Nanobody substitutions against a legumin type B-like protein

Target, a legumin type B-like protein from Pentapetalae (possibly a single domain of it): METDLSPKLAKKVYGGDGGAYYAWCPEELPMLRQGNIGAAKLALEKNGFALPRYSDSAKVAYVLQGSGVAGVVLPEKEEKVVAIKKGDAIALPFGVVTWWYNKEDTELVVLFLGDTKTGHKAGSFTDFYLTGSNGIWRCARY

Starting nanobody, 113 residues: EVQLVESGGGVVQPGGSLRLSCVASRITYDLDLMAWYRQTPGNQRDWLATIAIGGRTAYADSVKGRFTVSRDNAKNTVYLQMNSLRPEDTALYYCRDMERGYWGQGTLVTVSS

Modelled complex:
């Protein structure tokens, strides 16, 4: 079977007030599954925020556009709050909790790339709100 | 420095309402991203609601439709209107400045019949 290698746009997985989360899904990009690679992005409008969440995968976050603020909580460590800007990268090891906030006019866009080997589905991140499973962010099967 | 002081907690019957307030000690500070949390003994603080300076809000599913967060920027005050209270809402309620990491001391809400 010939694998489709055509470039694909990320699909909107979750949209809310002030932003949206998009993912490149293994159903559309089977090589993500084969390589255990997750890819997603978060886009936040002015005053948009992403609530504290953790992932089943380790990732690198890379700021593609804009600037903002990120909170990062390592297991059993104090929260670190950092300013971020276009070109910045943040390592997000397994078990880290993050939140993101854009207080500037320019849309904040953050790319996530990571290893899904330990995740629930090869080629797809599964992210959870800190206070439960509501609003799980993953490629559409739910 | 900036201090956050919660108030408005108390004892209320199931189905009742309370309005919590969170006041920042310095009126000239730009309180952008503010949140309400609650905590029961032996547990981590649970996020409830968030409000940005421009008025955008988000709610935990457990309180959506019953709780409303709002703000008065001129008074450096954030509010949590809690309606249809249930015994499981009994907790110590905190406001938090998300960017600076500051917590208030908490205000106790008890819902009992």
């Amino acid at each position: 079977m010939e694998t489709d290698l055509s470039p694909k746009l990320a699909k909107k997985v979750y949209g809310g007030d002030g932003g949206a989360y998009y993912a490149w899904c293994p159903e559309e990009l089977p090589m993500l599954r084969q390589g255990n690679i997750g890819a997603a992005k978060l886009a936040l409008e002015k005053n948009g925020f992403a609530l504290p969440r953790y992932s089943d995968s380790a990732k690198v976050a890379y700021v593609l556009q804009g600037s903002g603020v990120a909170g990062v909580v390592l297991p059993e460590k104090e929260e670190k709050v950092v300013a971020i800007k276009k070109g910045d990268a943040i390592a997000l090891p397994f078990g880290v909790v993050t939140w993101w906030y854009n207080k500037e006019d320019t849309e904040l866009v953050v790319l996530f790339l990571g290893d899904t080997k330990t995740g629930h589905k090869a080629g797809s991140f599964t992210d959870f709100y800190l206070t439960g499973s509501n609003g799980i962010w993953r490629c559409a099967r739910y | 420095e900036v201090q956050l002081v919660e108030s408005g907690g108390g004892v209320v019957q199931p189905g009742g309402s309370l309005r919590l307030s969170c006041v920042a000690s310095r009126i000239t500070y730009d309180l952008d991203l503010m949140a309400w949390y609650r905590q029961t003994p032996g547990n981590q603080r649970d996020w409830l609601a968030t409000i940005a300076i421009g008025g955008r809000t988000a709610y935990a599913d457990s309180v959506k439709g019953r709780f409303t967060v709002s703000r008065d920027n001129a008074k450096n005050t954030v509010y949590l209107q809690m309606n249809s209270l249930r015994p499981e809402d009994t907790a110590l309620y905190y406001c938090r400045d998300m960017e600076r990491g500051y917590w208030g001391q908490g205000t106790l809400v008890t819902v009992s019949s």

The target site combines strands and loops. The strands supply aromatic Phe49, Trp99 and Tyr101, along with Asn47 and Val69. The loops add Leu51, Pro52 and the charged Asp17, Glu45, Glu79 and Lys103. Both chains are numbered sequentially, so nanobody positions follow no antibody scheme.

All structures and binding effects here are inferred by computation, and none is an experimental observation. Each candidate is built on the running best and compared with it, beginning with the starting nanobody.

1. The first candidate combines I53F in CDR2 with M98G in CDR3. The starting nanobody has no reliable placement on the target, so neither old residue has known contacts. The pair is computed to be unfavorable and is dropped. Its placement is also uncertain, leaving no structural explanation.

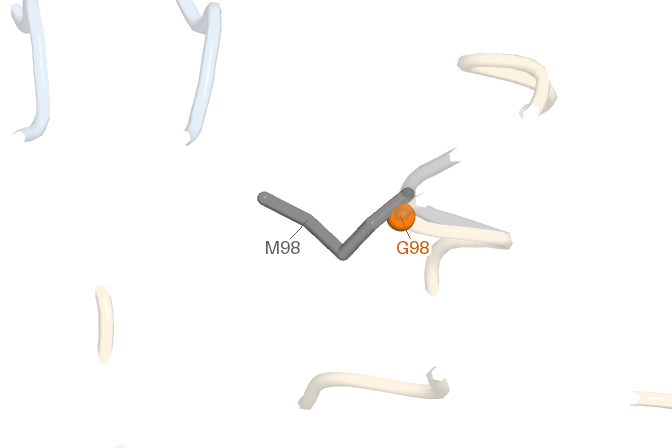
M98G, with the old binder laid onto the new pose and no target residue near enough to draw; close-ups show old side chains in gray, new ones in orange and target residues in blue. Throughout, dashed lines are the polar contacts of just the one model drawn; only those that persist from model to model count as bonds in the text.

2. L33S in CDR1 and T57A in CDR2 shrink two side chains whose partners are unknown. The predicted effect is negative, and both are discarded. The model still cannot settle on a pose, and the two effects cannot be separated.

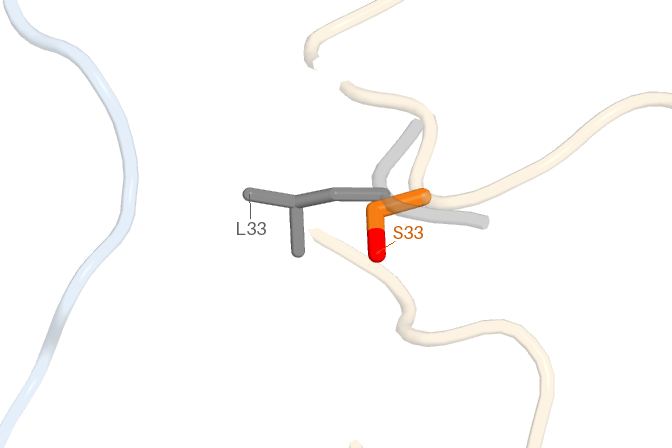
L33S, with the old binder laid onto the new pose and no target residue within drawing range.

3. I53V and R56S shorten two CDR2 residues, neither with assignable contacts, and remove a positive charge. This candidate is a poorer predicted binder and is set aside. No dependable interface emerges to say why.

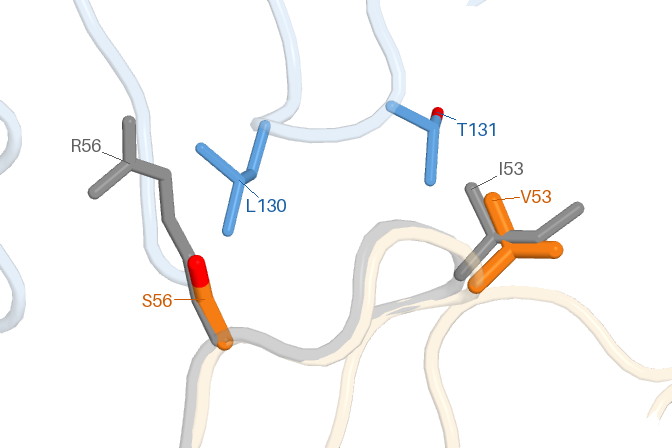
R56S and I53V with target Leu130 and Thr131, the old binder laid onto the new pose.

4. R56P alone replaces the same arginine, its partners still unknown, with a rigid ring. The substitution is computed to be unfavorable and is not kept. Proline removes the charge and restricts the backbone, but without a trustworthy pose either explanation is a guess.

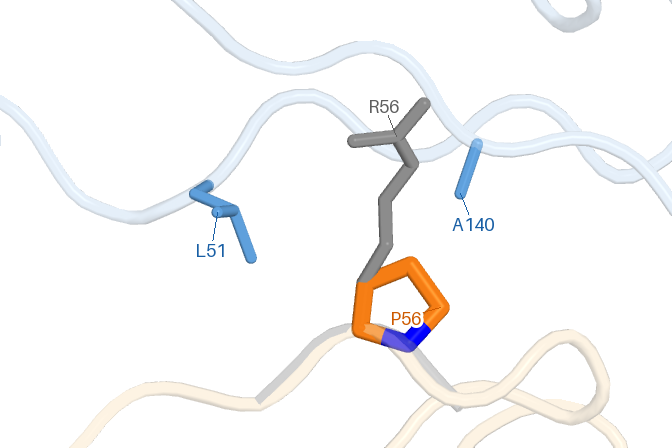
R56P with target Leu51 and Ala140, the old binder laid onto the new pose.

5. A52P puts proline elsewhere in CDR2, at an alanine with no established contacts. The predicted effect is negative, so the starting nanobody remains the running best. The binding geometry stays unresolved, as does the cause.

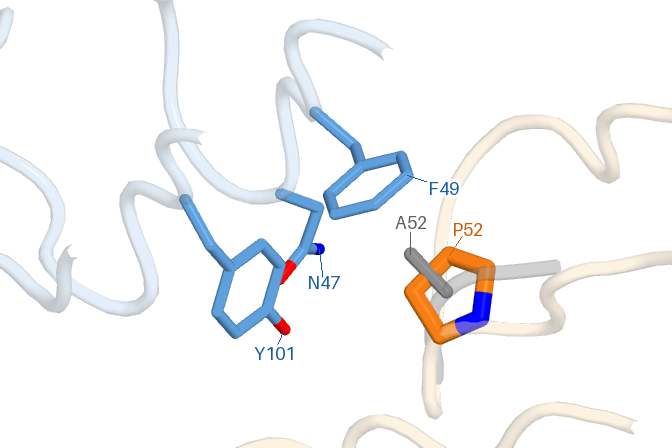
A52P beside target Asn47, Phe49 and Tyr101.

6. E99N trades a CDR3 glutamate, whose partners cannot yet be assigned, for a shorter, neutral amide. The result is a poorer predicted binder, and Glu99 stays. The lost charge may matter, though neither model is firm enough to show it.

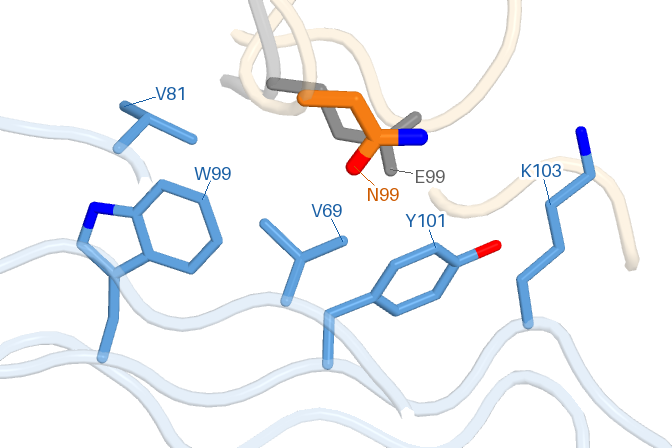
E99N with target Val69, Val81, Trp99, Tyr101 and Lys103.

7. M98Y exchanges a flexible CDR3 methionine, also without known contacts, for an aromatic ring. This is computed to be favorable and becomes the running best. The nanobody now has a credible pose, with its Tyr98 resting against target Pro52 and Trp99. A broad, rigid ring suits the faces of proline and tryptophan, and plausibly helps anchor the loop.

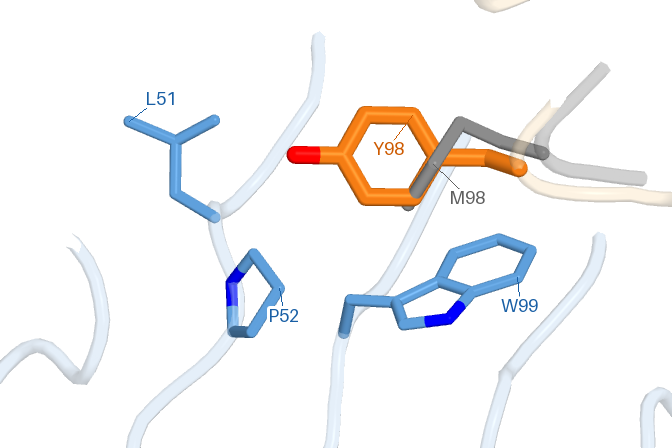
M98Y with target Leu51, Pro52 and Trp99.

8. D32E in CDR1 is paired with Y98R. Binder Asp32 touches and hydrogen-bonds to target Tyr101 and forms a salt bridge with Lys103, while Tyr98 lies against target Pro52 and Trp99. The predicted effect is strongly negative, and both are dropped. The pose is no longer reliable. Losing the aromatic anchor is a likely cause, although the longer glutamate could also upset the fit.

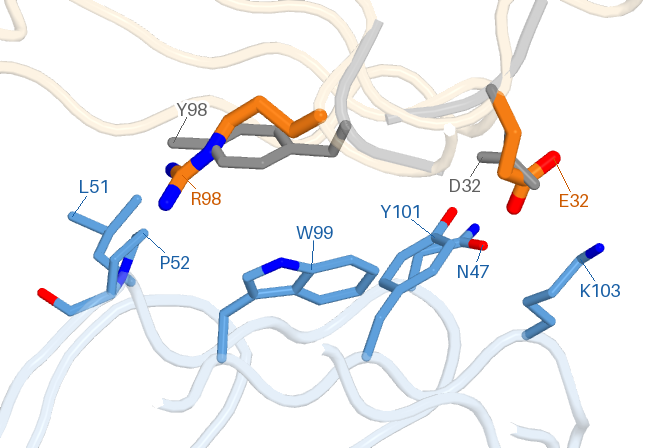
Y98R and D32E, laid onto the earlier pose, with target Asn47, Leu51, Pro52, Trp99, Tyr101 and Lys103.

9. D32I makes that aspartate hydrophobic, where it has been engaging target Tyr101 and Lys103. Predicted binding is essentially unchanged, and the running best keeps Asp32. Ile32 packs against target Val69, Trp99 and Tyr101. Binder Ile53 gains contact with target Tyr101, and the Gly54 backbone hydrogen-bonds to it. However, binder Leu33 loses Tyr101, Tyr98 loses Trp99, and Glu99 loses its salt bridge to Lys103. The gains appear to roughly offset the losses.

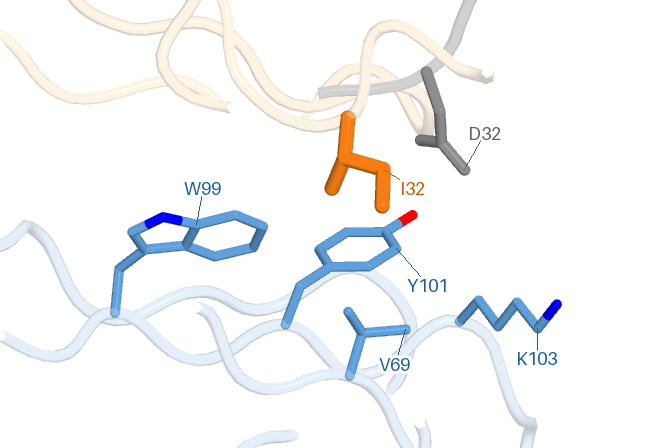
D32I with target Val69, Trp99, Tyr101 and Lys103.

10. R56P returns, now on the Tyr98 background. Here binder Arg56 forms salt bridges with target Asp17 and Glu45, hydrogen-bonds to the Lys46 backbone, and lies against Asp17, Gly18 and Asn47. The candidate is a much poorer predicted binder and is rejected. Its placement becomes uncertain, probably because proline has neither the reach nor the charge to serve this acidic patch.

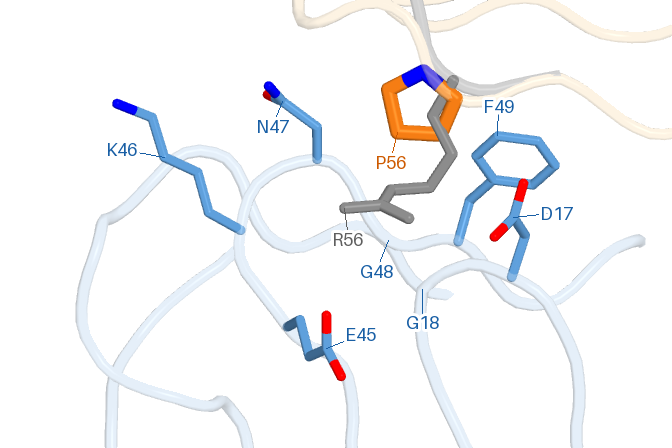
R56P, laid onto the earlier pose, with target Asp17, Gly18 and Glu45 through Phe49.

11. R56G removes the side chain that bridges to target Asp17 and Glu45 and frees up the backbone. It is computed to be highly unfavorable, so Arg56 stays. Again no firm pose remains. Since flexible glycine and rigid proline both fare badly, the missing arginine side chain is the simplest explanation.

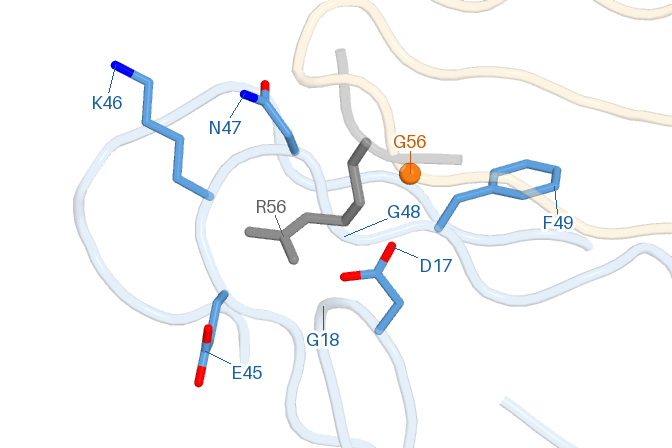
R56G with target Asp17, Gly18 and Glu45 through Phe49.

12. G54S and Y59R both alter CDR2. Binder Gly54 only grazes target Asn47, and Tyr59 has no persistent target contact. Together they have a large negative predicted effect and are discarded. The model loses its defined pose, which these sparse contacts do not explain. Serine might disturb a turn that needs glycine, or arginine might unsettle the nanobody itself.

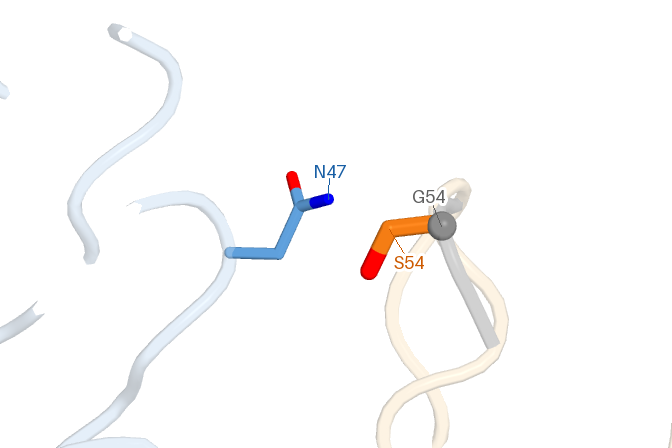
G54S, laid onto the earlier pose, beside target Asn47.

13. A52S adds a hydroxyl to CDR2, and T57V removes one. Binder Ala52 sits against target Phe49 and Tyr101, while Thr57 just brushes Phe49. This is a better predicted binder, and both substitutions enter the running best. Ser52 keeps the aromatic contacts, touches target Asn47 and hydrogen-bonds to its backbone. Val57 remains marginal, and binder Asp61 gains a hydrogen bond to target Asn134. A small donor seems well suited to position 52, though serine's contribution is not isolated.

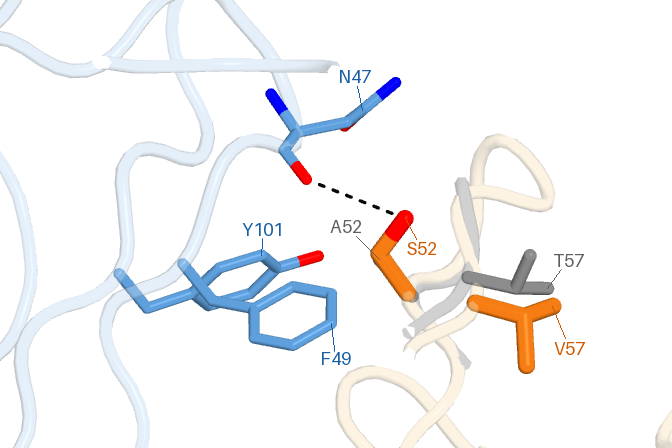
A52S and T57V with target Asn47, Phe49 and Tyr101.

14. S52D puts a carboxylate where the binder's serine bonds to the target Asn47 backbone and nestles against Phe49 and Tyr101. The predicted effect is sharply negative, and Ser52 is retained. No convincing pose survives. Charged aspartate cannot donate a side-chain hydrogen bond, and burying it beside two aromatic rings is probably costly.

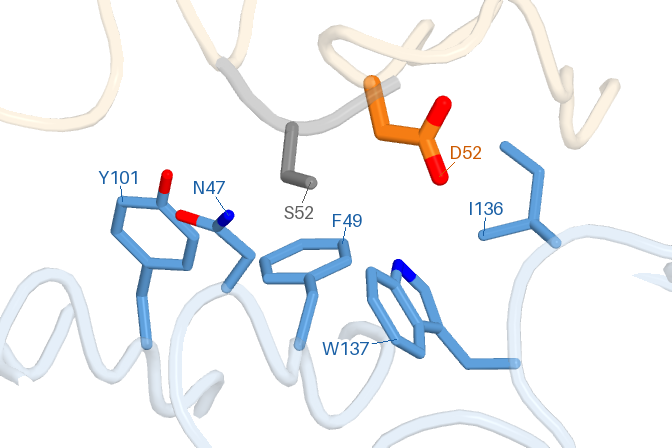
S52D with target Asn47, Phe49, Tyr101, Ile136 and Trp137.

15. L33K comes with R56T. Binder Leu33 contacts target Phe49, Trp99 and Tyr101, and Arg56 still engages Asp17, Glu45 and the Lys46 backbone. The pair is computed to be very unfavorable and is dropped. The nanobody cannot be placed reliably. Either substitution could be responsible: lysine brings charge into an aromatic cluster, and threonine cannot form arginine's salt bridges.

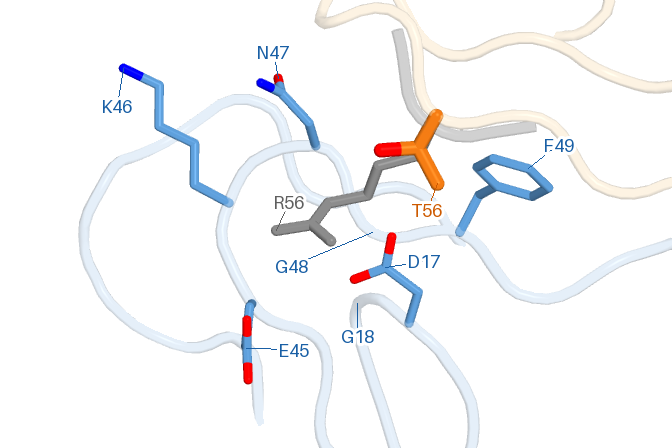
R56T, laid onto the earlier pose, with target Asp17, Gly18 and Glu45 through Phe49.

16. R96Y replaces a CDR3 arginine that forms a salt bridge with target Glu79. The predicted effect is positive, making this the running best. Tyr96 hydrogen-bonds to the same glutamate, and the binder's Ile53 backbone gains a hydrogen bond to target Tyr101. Evidently a positive charge is not required here. Tyrosine may reach Glu79 with less flexibility to give up, or seat the nanobody better overall.

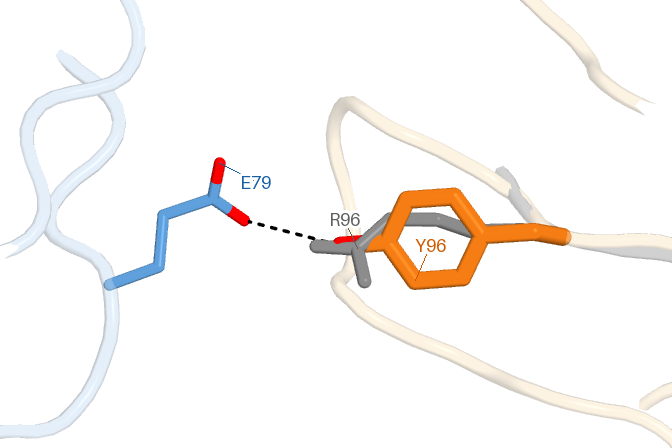
R96Y beside target Glu79.

17. I53G removes a CDR2 side chain, and G101V adds one in CDR3. Binder Ile53 bonds to target Tyr101 through its backbone, while binder Gly101 scarcely reaches target Glu79. The combination is computed to be favorable and is carried forward. Gly53 preserves the backbone bond, neighboring Gly54 gains one to target Asn47, and Val101 packs against Glu79. A closer CDR2 approach, the added CDR3 surface, or both could account for the gain.

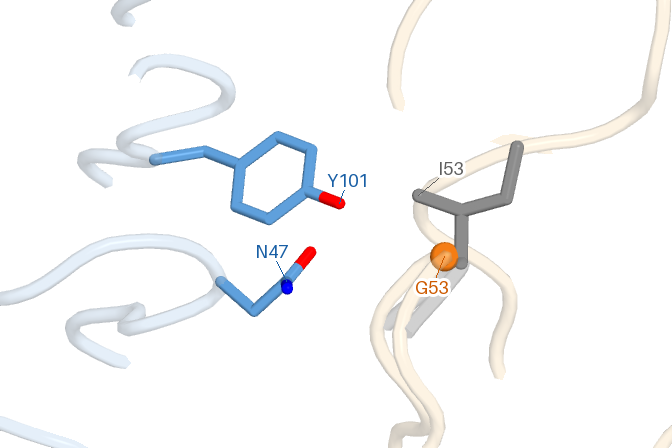
I53G with target Asn47 and Tyr101.

18. R56Y is combined with Y96N. Binder Arg56 now touches target Gly18 and Asn47, forms a salt bridge with Glu45 and bonds to the Lys46 backbone. Tyr96 hydrogen-bonds to target Glu79. The candidate is a far poorer predicted binder, and neither substitution is kept. Tyr56 lies against target Asn47 and Gly48 without arginine's polar interactions, and the shorter Asn96 makes no lasting contact. Both losses probably contribute.

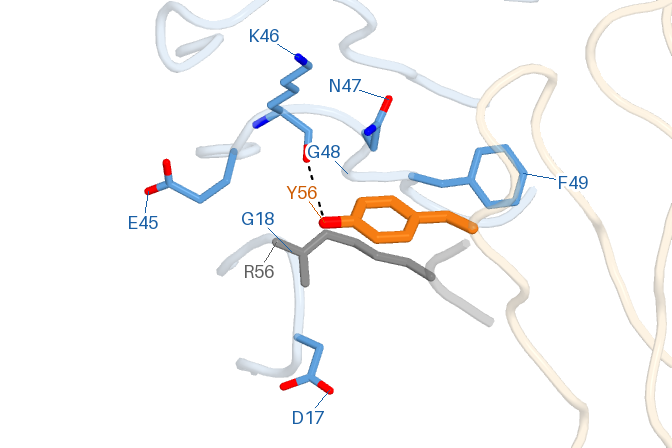
R56Y with target Asp17, Gly18 and Glu45 through Phe49.

The best design overall is candidate 17, carrying A52S, I53G, T57V, R96Y, M98Y and G101V. It is a far better predicted binder than the starting nanobody, and its interface is modelled with confidence.

Final sequence: EVQLVESGGGVVQPGGSLRLSCVASRITYDLDLMAWYRQTPGNQRDWLATISGGGRVAYADSVKGRFTVSRDNAKNTVYLQMNSLRPEDTALYYCYDYERVYWGQGTLVTVSS

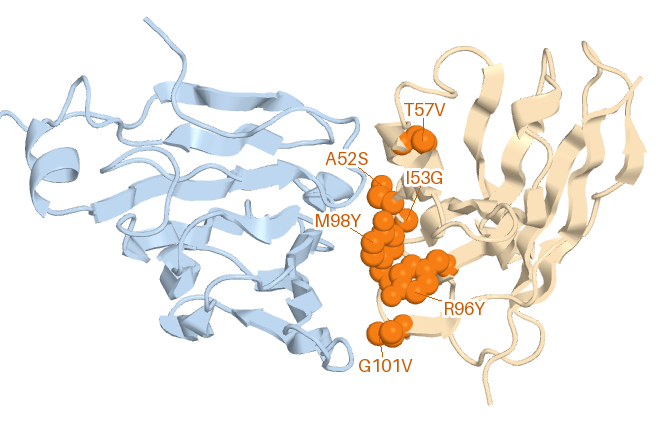
The whole final complex, with the target in pale blue, the binder in pale orange and side chains that differ from the start as orange spheres.

For this target, the predictions favor nonpolar cover over the aromatic center. Binder Tyr98 supplies a ring against target Pro52 and Trp99, and Leu33 fits against Phe49, Trp99 and Tyr101. Binder Trp47, Thr50 and Ala58 extend the cover over target Phe49, Leu51 and Thr131, although these positions are untested.

In CDR2, the models favor small residues near target Asn47 and Tyr101: a neutral donor such as serine at 52, with glycines at 53 and 54 bonding through their backbones. Position 56 wants arginine's length and charge for target Glu45 and the Lys46 backbone, and every candidate replacing it is a poorer predicted binder.

Target Glu79 is served by a long hydrogen-bond donor at binder 96, with tyrosine preferred to arginine, and by packing from Val101. Binder Asp32 and Glu99 pair with target Lys103, though position 32 tolerates isoleucine about equally well.

The predictions argue most clearly against losing Arg56 or putting aspartate at 52. On weaker evidence from paired substitutions, they also discourage positive charge at 33 or 98, a short side chain at 96, and altering Gly54 and Tyr59 together.